Antibody variants against a DUF7210 domain-containing protein

The target was a DUF7210 domain-containing protein from Fusobacteriaceae: MKKCKVKITAIEYKGKIYKPGEIIQLDDKDAEDLIKSDFVTEIKSQFQEEKTPEELAFEKRRKELDDLNISELKEIAEDMDLELKVTRKAEIIEVIIEAEDEL

The starting antibody Fv, with its heavy and light chains each numbered sequentially, was: VH: QVQLVQSGAEVKKPGSSVKVSCKASGYTFENYYIEWVRQAPGQGLEWMGIIDPSGDLLDYNQRFKGRVTITADESTSTAYMELSSLRSEDTAVYYCARSDLDGRNYFDLWGQGTLVTVSS VL: DIVMTQTPLSLSVTPGQPASISCRSSQSLLYENGKTMLHWYLQKPGQSPQLLIYEVSNRFSGVPDRFSGSGSGTDFTLKISRVEAEDVGVYYCMQGRSSPVTFGQGTKLEIK

Co-folded model of the target and the binder:
């Protein structure tokens, strides 16, 4: 059995409907098929209902950056020598987070 | 109050250019993107591009392929859209709109629209 | 480009009756921030578009509660519980997930 998160399309599985963002437990074959088809994302945690420390750190950092305005985010990117090729705030935040993770 | 006010209607010949202004008032210009959308008579909405308030970050709908230039001037709280090499199919109402500063990517304020008519 | 498909393209509704408009996207509208970037606008005759619903189901300020949005993934619905004369116009869904921003074709609502 694997824990997965339903992506964008609701899934009916063993008589229950699971909405986007809900956690579903799938047998290994069904999980493999649905992951391959991009209907679910596998939750790879020892605590199948809880987020990993790494996931929590990314969420915290994303919220910190989301509190900044575009000008402040551009300053962070400049300090990291990042050339921004994206325009929208959420995209800029992801570029910064990816760069920080590679350090 | 809180508004985007656009320049007036224009009548243009094919092959010419038009520049539409969009002046913001009643809010902090530096906290929002300005996006441009056009609407041909009796037709739907077509996104043209986006610019940040400083003018450093921008993106265009590729179907206009270098015919559109968007600029912004923080000192006057004004954005501009210029469309060159005009064709009759560019006859449309051109709107500016602002998008949410928190990356929610929706248009909560629209200008009144600028009719551009391209005819021989 | 994400294709947005609205149905129906036209509605004629008796005042006081409900109306329902469907919007489908060619790709997921779920964004990295956990929000689904599907928005609804109304363009009344002779006016600029105005925001009705943002992020699937949130009513914008001043929008009457007879308007509601729902949906997930690629299928979304705007409902008007009781149509009033002031609701006439063209309704557009819009995706803000990916560049270029794209709109549905519009649904014209008329009173019969």
């Amino acid at each position: 059995m694997k824990k997965c998160k339903v992506k964008i399309t609701a899934i009916e599985y063993k008589g229950k409907i699971y909405k986007p963002g809900e956690i579903i437990q799938l047998d290994d074959k069904d999980a493999e098929d649905l992951i391959k088809s991009d209907f679910v994302t596998e939750i790879k945690s020892q605590f199948q209902e809880e987020k990993t420390p790494e996931e929590l750190a990314f969420e915290k950092r994303r919220k910190e950056l989301d509190d900044l305005n575009i000008s402040e985010l551009k300053e962070i990117a400049e300090d990291m020598d990042l050339e921004l090729k994206v325009t929208r705030k959420a995209e800029i935040i992801e570029v910064i987070i990816e760069a920080e993770d590679e350090l | 109050q809180v508004q985007l006010v656009q320049s007036g209607a224009e009548v243009k010949k094919p092959g010419s250019s038009v520049k539409v202004s969009c002046k913001a008032s009643g809010y902090t210009f530096e906290n929002y993107y300005i996006e441009w959308v056009r609407q041909a008579p009796g037709q739907g909405l077509e996104w043209m591009g986006i610019i940040d308030p400083s003018g450093d970050l921008l993106d265009y709908n590729q179907r206009f392929k270098g015919r559109v230039t968007i600029t912004a001037d923080e000192s006057t709280s004004t954005a501009y859209m210029e469309l060159s090499s005009l064709r009759s199919e560019d006859t449309a109402v051109y709107y500016c709109a602002r998008s949410d500063l928190d990356g929610r990517n929706y248009f909560d304020l629209w200008g009144q629209g600028t009719l551009v008519t391209v005819s021989s | 480009d994400i294709v947005m498909t609205q149905t129906p393209l036209s509605l004629s509704v008796t005042p006081g009756q409900p109306a329902s408009i469907s919007c489908r996207s060619s790709q997921s509208l779920l964004y990295e921030n956990g929000k689904t970037m599907l928005h609804w606008y109304l363009q009344k005759p002779g006016q600029s578009p105005q925001l009705l619903i943002y992020e699937v189901s949130n009513r914008f300020s001043g929008v009457p509660d007879r308007f509601s949005g729902s949906g997930s993934g690629t299928d979304f619905t705007l409902k008007i519980s009781r149509v009033e004369a002031e609701d006439v116009g063209v309704y557009y869904c819009m995706q803000g997930r990916s560049s270029p921003v794209t709109f549905g074709q519009g649904t014209k609502l008329e009173i019969k």

All structures and binding outcomes here were predicted by a computer model of the interface, not measured.

Mutant 1. We begin with heavy Y33W, in CDR-H1. The tyrosine lay against target T87 and R88 and hydrogen-bonded to the backbone of target T87 and K89. The calculation disfavored the mutation, and the starting design remained the parent. The mutant could not be placed reliably on the target, so its contacts were unknown. Tryptophan is bulkier than tyrosine and has no hydroxyl, so it may have fitted poorly while also giving up the bonds to the target's backbone.

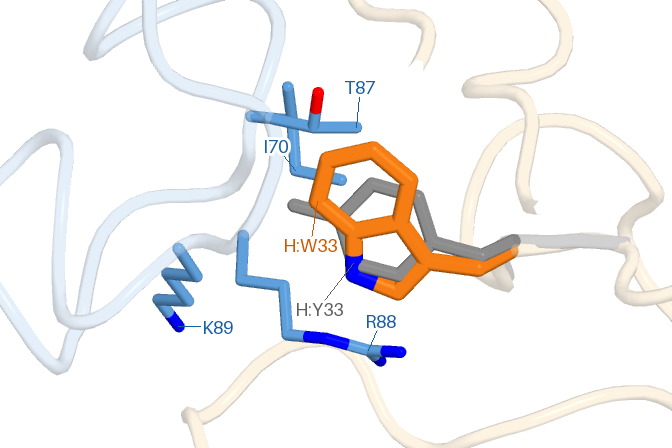
Heavy Y33W laid onto the parent's pose, with the old side chain in gray, the new one in orange, and target I70, T87, R88 and K89 in blue. The close-ups each come from a single predicted structure, whose polar contacts are dashed; the description keeps to bonds found in a majority of the models.

Mutant 2. Heavy I50Y changed a CDR-H2 isoleucine that rested against the same target T87 and R88. This mutation was expected to hurt binding and was set aside. Again the model gave no trustworthy pose. One plausible reading is that the space beside this target loop suited a compact hydrophobic side chain and could not take a long, rigid aromatic one.

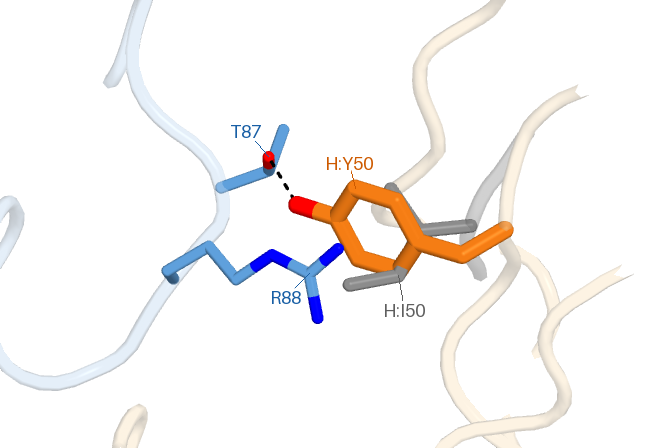
Heavy I50Y beside target T87 and R88.

Mutant 3. In CDR-H3, heavy N105E put an acid in place of an asparagine that leaned on target R88. Predicted binding was essentially unchanged, and the parent was kept. The glutamate held the contact with R88 and added a salt bridge to it as the pose shifted. That arginine was already paired with heavy E35 in the parent, so a second acid may have earned too little to offset the cost of taking a charge out of water.

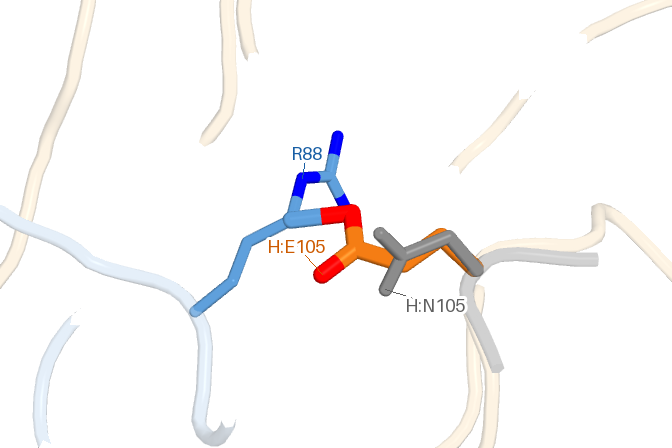
Heavy N105E next to target R88.

Mutant 4. Heavy G103D gave a side chain to a CDR-H3 glycine that only grazed target K89. The calculation was indifferent, so the glycine stayed. In a shifted pose, the aspartate lay against target K89 and A90 and hydrogen-bonded to their backbone. These additions did not explain the flat result, although burying a carboxylate or losing glycine's flexibility could have cancelled their benefit.

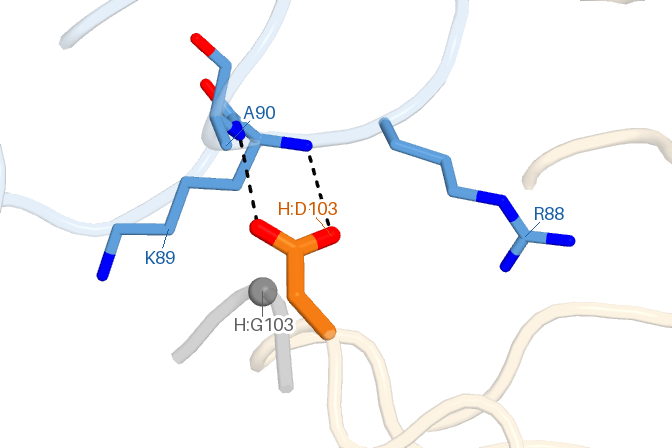
Heavy G103D with target R88, K89 and A90.

Mutant 5. Light S28V altered a CDR-L1 serine that had only a glancing contact with target I8. It was expected neither to help nor to hurt, and was not retained. The pose moved, and the valine found no lasting partner on the target. This position probably lay too far toward the rim for a small hydrophobic group to matter.

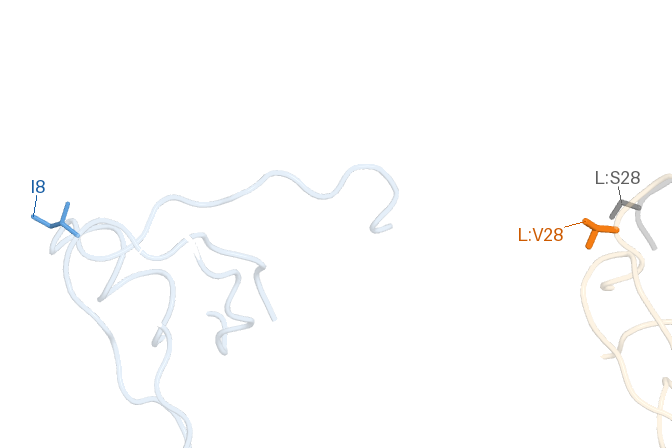
Light S28V and target I8.

Mutant 6. Heavy L101K brought a positive charge to CDR-H3, where the leucine had just brushed target K89. The prediction came out about level with the parent, which stayed in place. As the pose shifted, the lysine settled against target I70 but also came near the like charge of target K74. Light E32 gained a salt bridge to target R62. Meanwhile, heavy Y33 lost its packing against target T87 and its bond to the K89 backbone, and heavy S54 lost its hydrogen bond to K74. The gains and losses may simply have balanced.

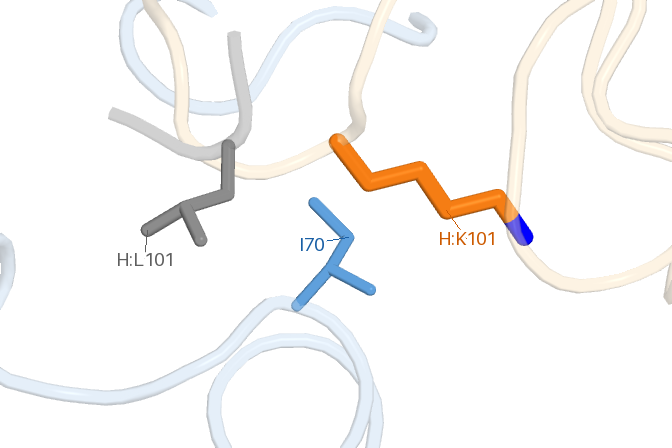
Heavy L101K near target I70.

Mutant 7. Heavy L58P replaced a CDR-H2 leucine whose backbone hydrogen-bonded to target T87. The mutation was favored by the calculation, and this mutant became the parent. The proline itself made only a faint contact with T87, but the pose adjusted and neighboring heavy L57 took over the backbone bonding. Light E32 also came close to the like charge of target E94. Proline restricts the backbone, so it may have held CDR-H2 in a shape that suited the target loop.

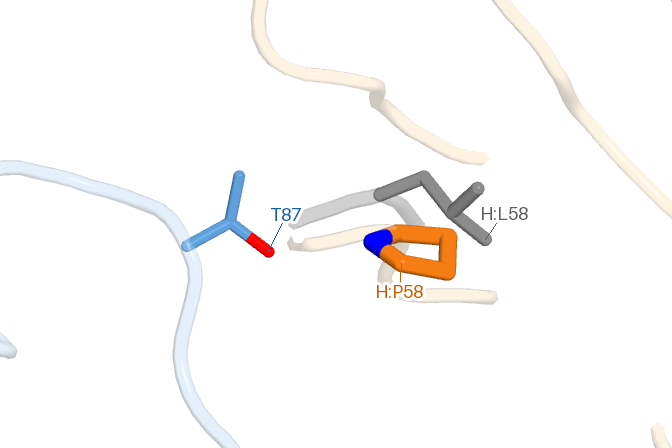
Heavy L58P beside target T87.

Mutant 8. Heavy L57P made the same substitution one residue earlier. In the new parent, this leucine nestled against target K74, L84 and T87, and its backbone bonded to T87. Here proline was expected to hurt, and the leucine was kept. The backbone bond survived in a shifted pose, but the leucine's packing gave way to a contact with target K85. Light N33 and light S99 gained hydrogen bonds to target D66 and R88, respectively, and the close approach of light E32 to the charge of target E94 was relieved. Apparently none of this made up for losing the leucine's hydrophobic contacts, or for the constraint of adjacent prolines.

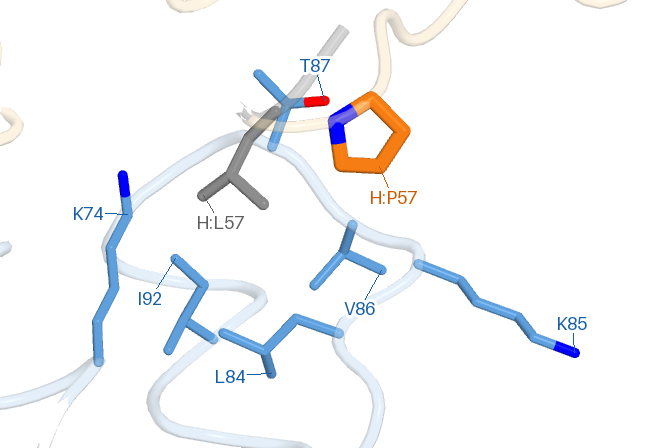
Heavy L57P among target K74, L84, K85, V86, T87 and I92.

Mutant 9. Light Y31H exchanged one ring for another in CDR-L1, where the tyrosine sat against target A90. The calculation favored histidine, and it was carried forward along with heavy L58P. With a shift in pose, the histidine touched target A90 and E94 and hydrogen-bonded to target E91. Light E32 also came to rest against E94, while heavy N105 lost a hydrogen bond to target R88. A smaller ring with its own hydrogen-bonding nitrogens probably matched this acidic stretch of helix better.

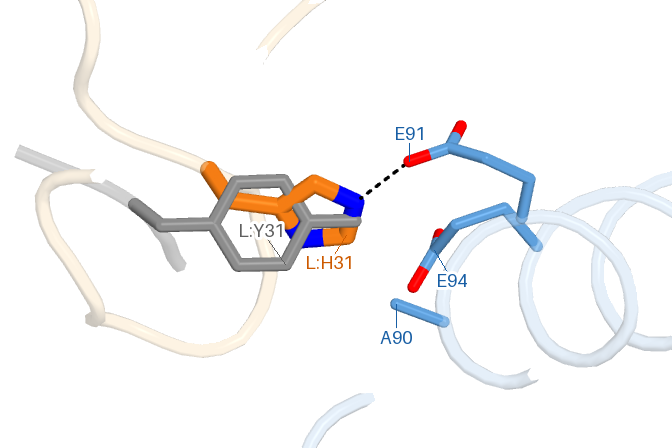
Light Y31H with target A90, E91 and E94.

Mutant 10. Light G96S changed a CDR-L3 glycine that had no consistent contact with the target. It made no appreciable difference to predicted binding and was left behind. The serine did not engage the target either, which suggests that a small side chain was tolerated here but had nothing to do.

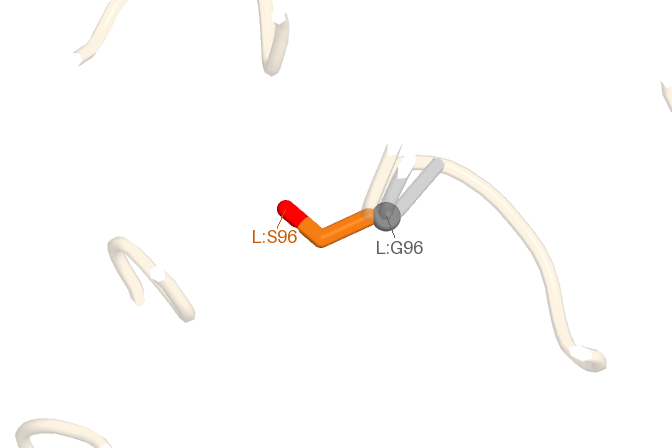
Light G96S, with no target residue close enough to be drawn.

Mutant 11. Heavy Y33F removed just the hydroxyl from the CDR-H1 tyrosine, which by now lay against target I70, T87 and R88 and still bonded to the backbone of target T87 and K89. The calculation strongly disfavored this mutant, and the parent stood. Phenylalanine preserved the ring's packing but lost the backbone bonds. Elsewhere, the hydrogen bonds from heavy S54 to target K74 and from light H31 to target E91 disappeared, heavy L57 traded packing against T87 for target L84, and heavy D59 approached the like charge of E91. The hydroxyl thus appeared to be an anchor that also kept the surrounding contacts aligned.

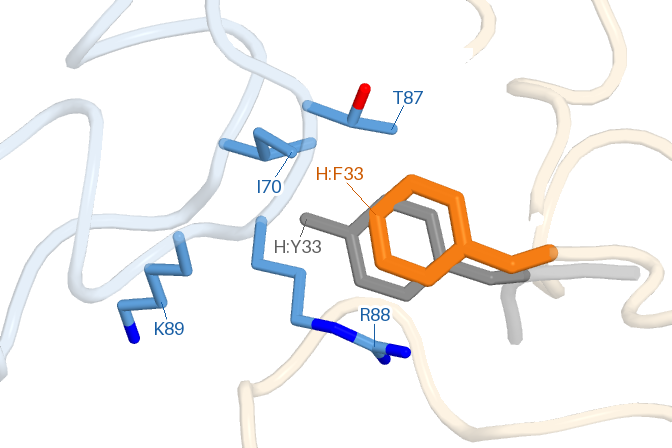
Heavy Y33F with target I70, T87, R88 and K89.

Mutant 12. Heavy N105G removed the CDR-H3 side chain that rested on target R88. The expected effect was neutral, and asparagine was retained. Glycine kept only a marginal contact with the arginine. Since neither adding a salt bridge nor deleting the side chain had moved the prediction much, this position probably contributed little.

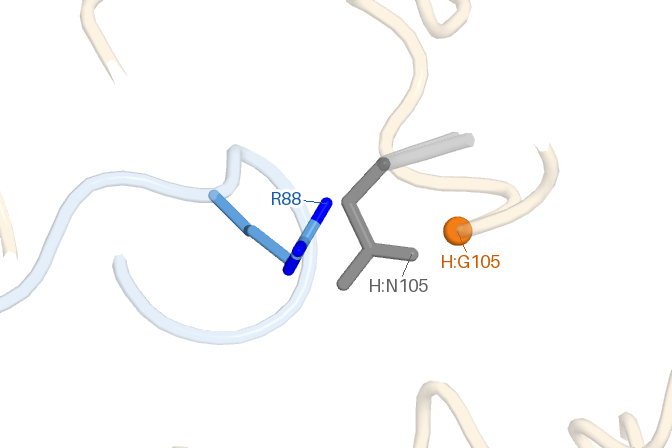
Heavy N105G next to target R88.

Mutant 13. Heavy R104G removed the adjacent CDR-H3 side chain, an arginine with no stable contact on the target. This mutation was expected to help, and it joined heavy L58P + light Y31H in the parent. The glycine made no lasting contact either, while heavy L57 gained packing against target L84 and heavy S54 lost its bond to target K74. The contacts did not clearly explain the gain. Glycine may have let the loop relax, or the loss of a positive charge may have eased the approach to a patch rich in lysine and arginine.

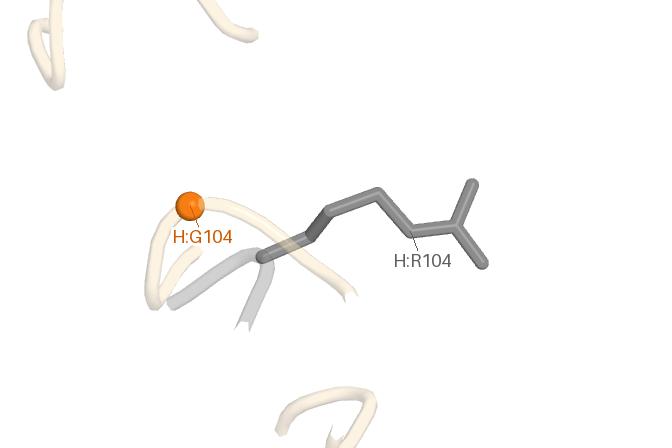
Heavy R104G, with no target residue near enough to appear.

Mutant 14. Light H31N replaced the CDR-L1 histidine that touched target A90 and E94 and hydrogen-bonded to target E91. Asparagine was disfavored by the calculation, so histidine stayed. The new side chain had no steady hold on the target, although heavy S54 regained its bond to target K74 and light E32 met target R62. Taken with the tyrosine result, this suggested that the site needed a compact ring and a well-placed polar group together.

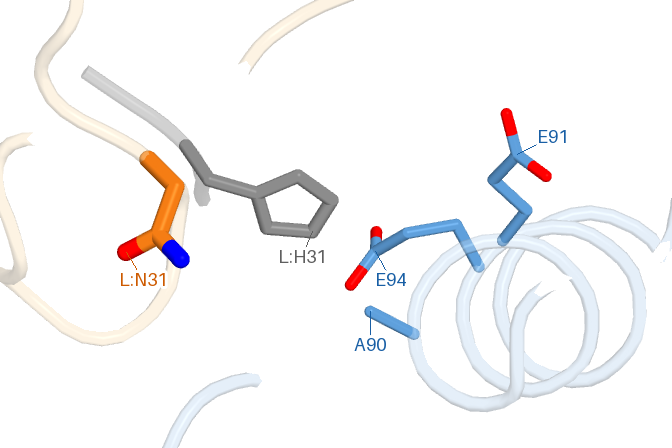
Light H31N with target A90, E91 and E94.

Mutant 15. Heavy Y33S put a short hydroxyl-bearing side chain in place of the tyrosine that contacted target I70, T87 and R88 and bonded to the T87 and K89 backbone. The change was expected to hurt and was not adopted. Serine only skimmed I70 and T87, and the pose shifted. Heavy N31 gained packing and a hydrogen bond with target N69, and heavy P53 met I70, but heavy L101 lost I70 and heavy D102 lost its salt bridge to K89. A hydroxyl alone seemed insufficient, probably because the ring was needed both to fill the space and to carry that group to the target's backbone.

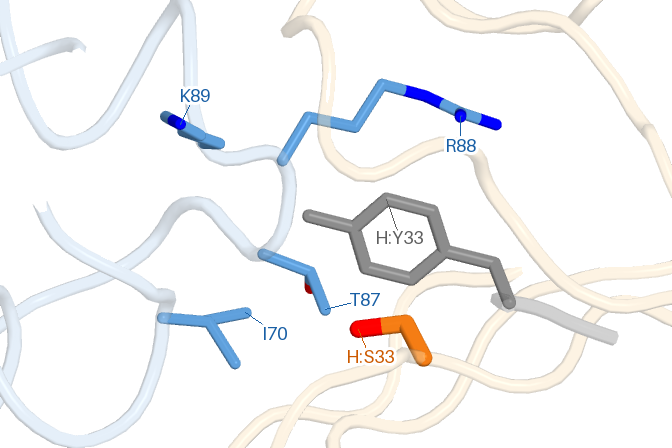
Heavy Y33S with target I70, T87, R88 and K89.

The best design overall was heavy L58P + heavy R104G + light Y31H. The calculation favored it over the start by a large margin, and its interface was predicted with moderate confidence.

Its sequence was: VH: QVQLVQSGAEVKKPGSSVKVSCKASGYTFENYYIEWVRQAPGQGLEWMGIIDPSGDLPDYNQRFKGRVTITADESTSTAYMELSSLRSEDTAVYYCARSDLDGGNYFDLWGQGTLVTVSS VL: DIVMTQTPLSLSVTPGQPASISCRSSQSLLHENGKTMLHWYLQKPGQSPQLLIYEVSNRFSGVPDRFSGSGSGTDFTLKISRVEAEDVGVYYCMQGRSSPVTFGQGTKLEIK

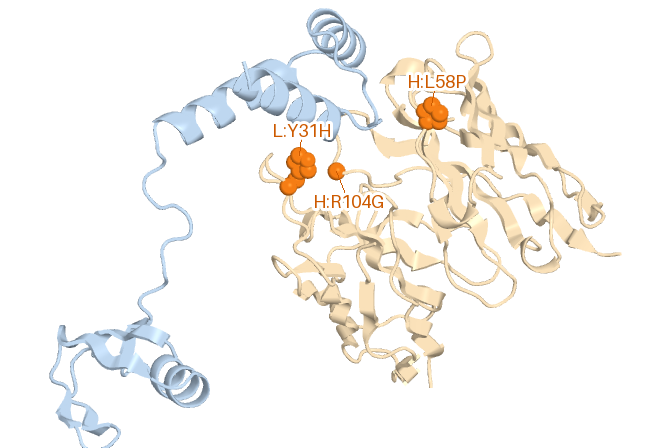
The whole final complex, with the target in pale blue, the binder in pale orange, and the side chains that differ from the start as orange spheres.

So what did this target want from a binder? Above all, the predictions favored a close fit to the target's T87, R88 and K89. Heavy position 33 called for tyrosine, with a ring for packing and a hydroxyl that reached the target backbone. Around it, aliphatic side chains were preferred: isoleucine at heavy 50 against target T87 and R88, and leucine at heavy 57 against target K74, L84 and T87. On the target helix bearing A90, E91 and E94, histidine at light 31 was favored over both tyrosine and asparagine. Proline at heavy 58 and glycine at heavy 104 were also favored despite little or no direct contact, perhaps through loop shape or, for the latter, charge.

The modelled interface also matched charges. Heavy E35 paired with target R88, heavy D52 and D56 with target K74, heavy D102 with target K89, and light R97 with target E91. None of those binder residues was mutated, so their individual worth remained untested.

The predictions argued against tryptophan, phenylalanine or serine at heavy 33, a bulky tyrosine at heavy 50, and proline at heavy 57. Nor did they reward every added contact, since new charges at heavy 101, 103 and 105 each reached the target and left predicted binding about where it had been.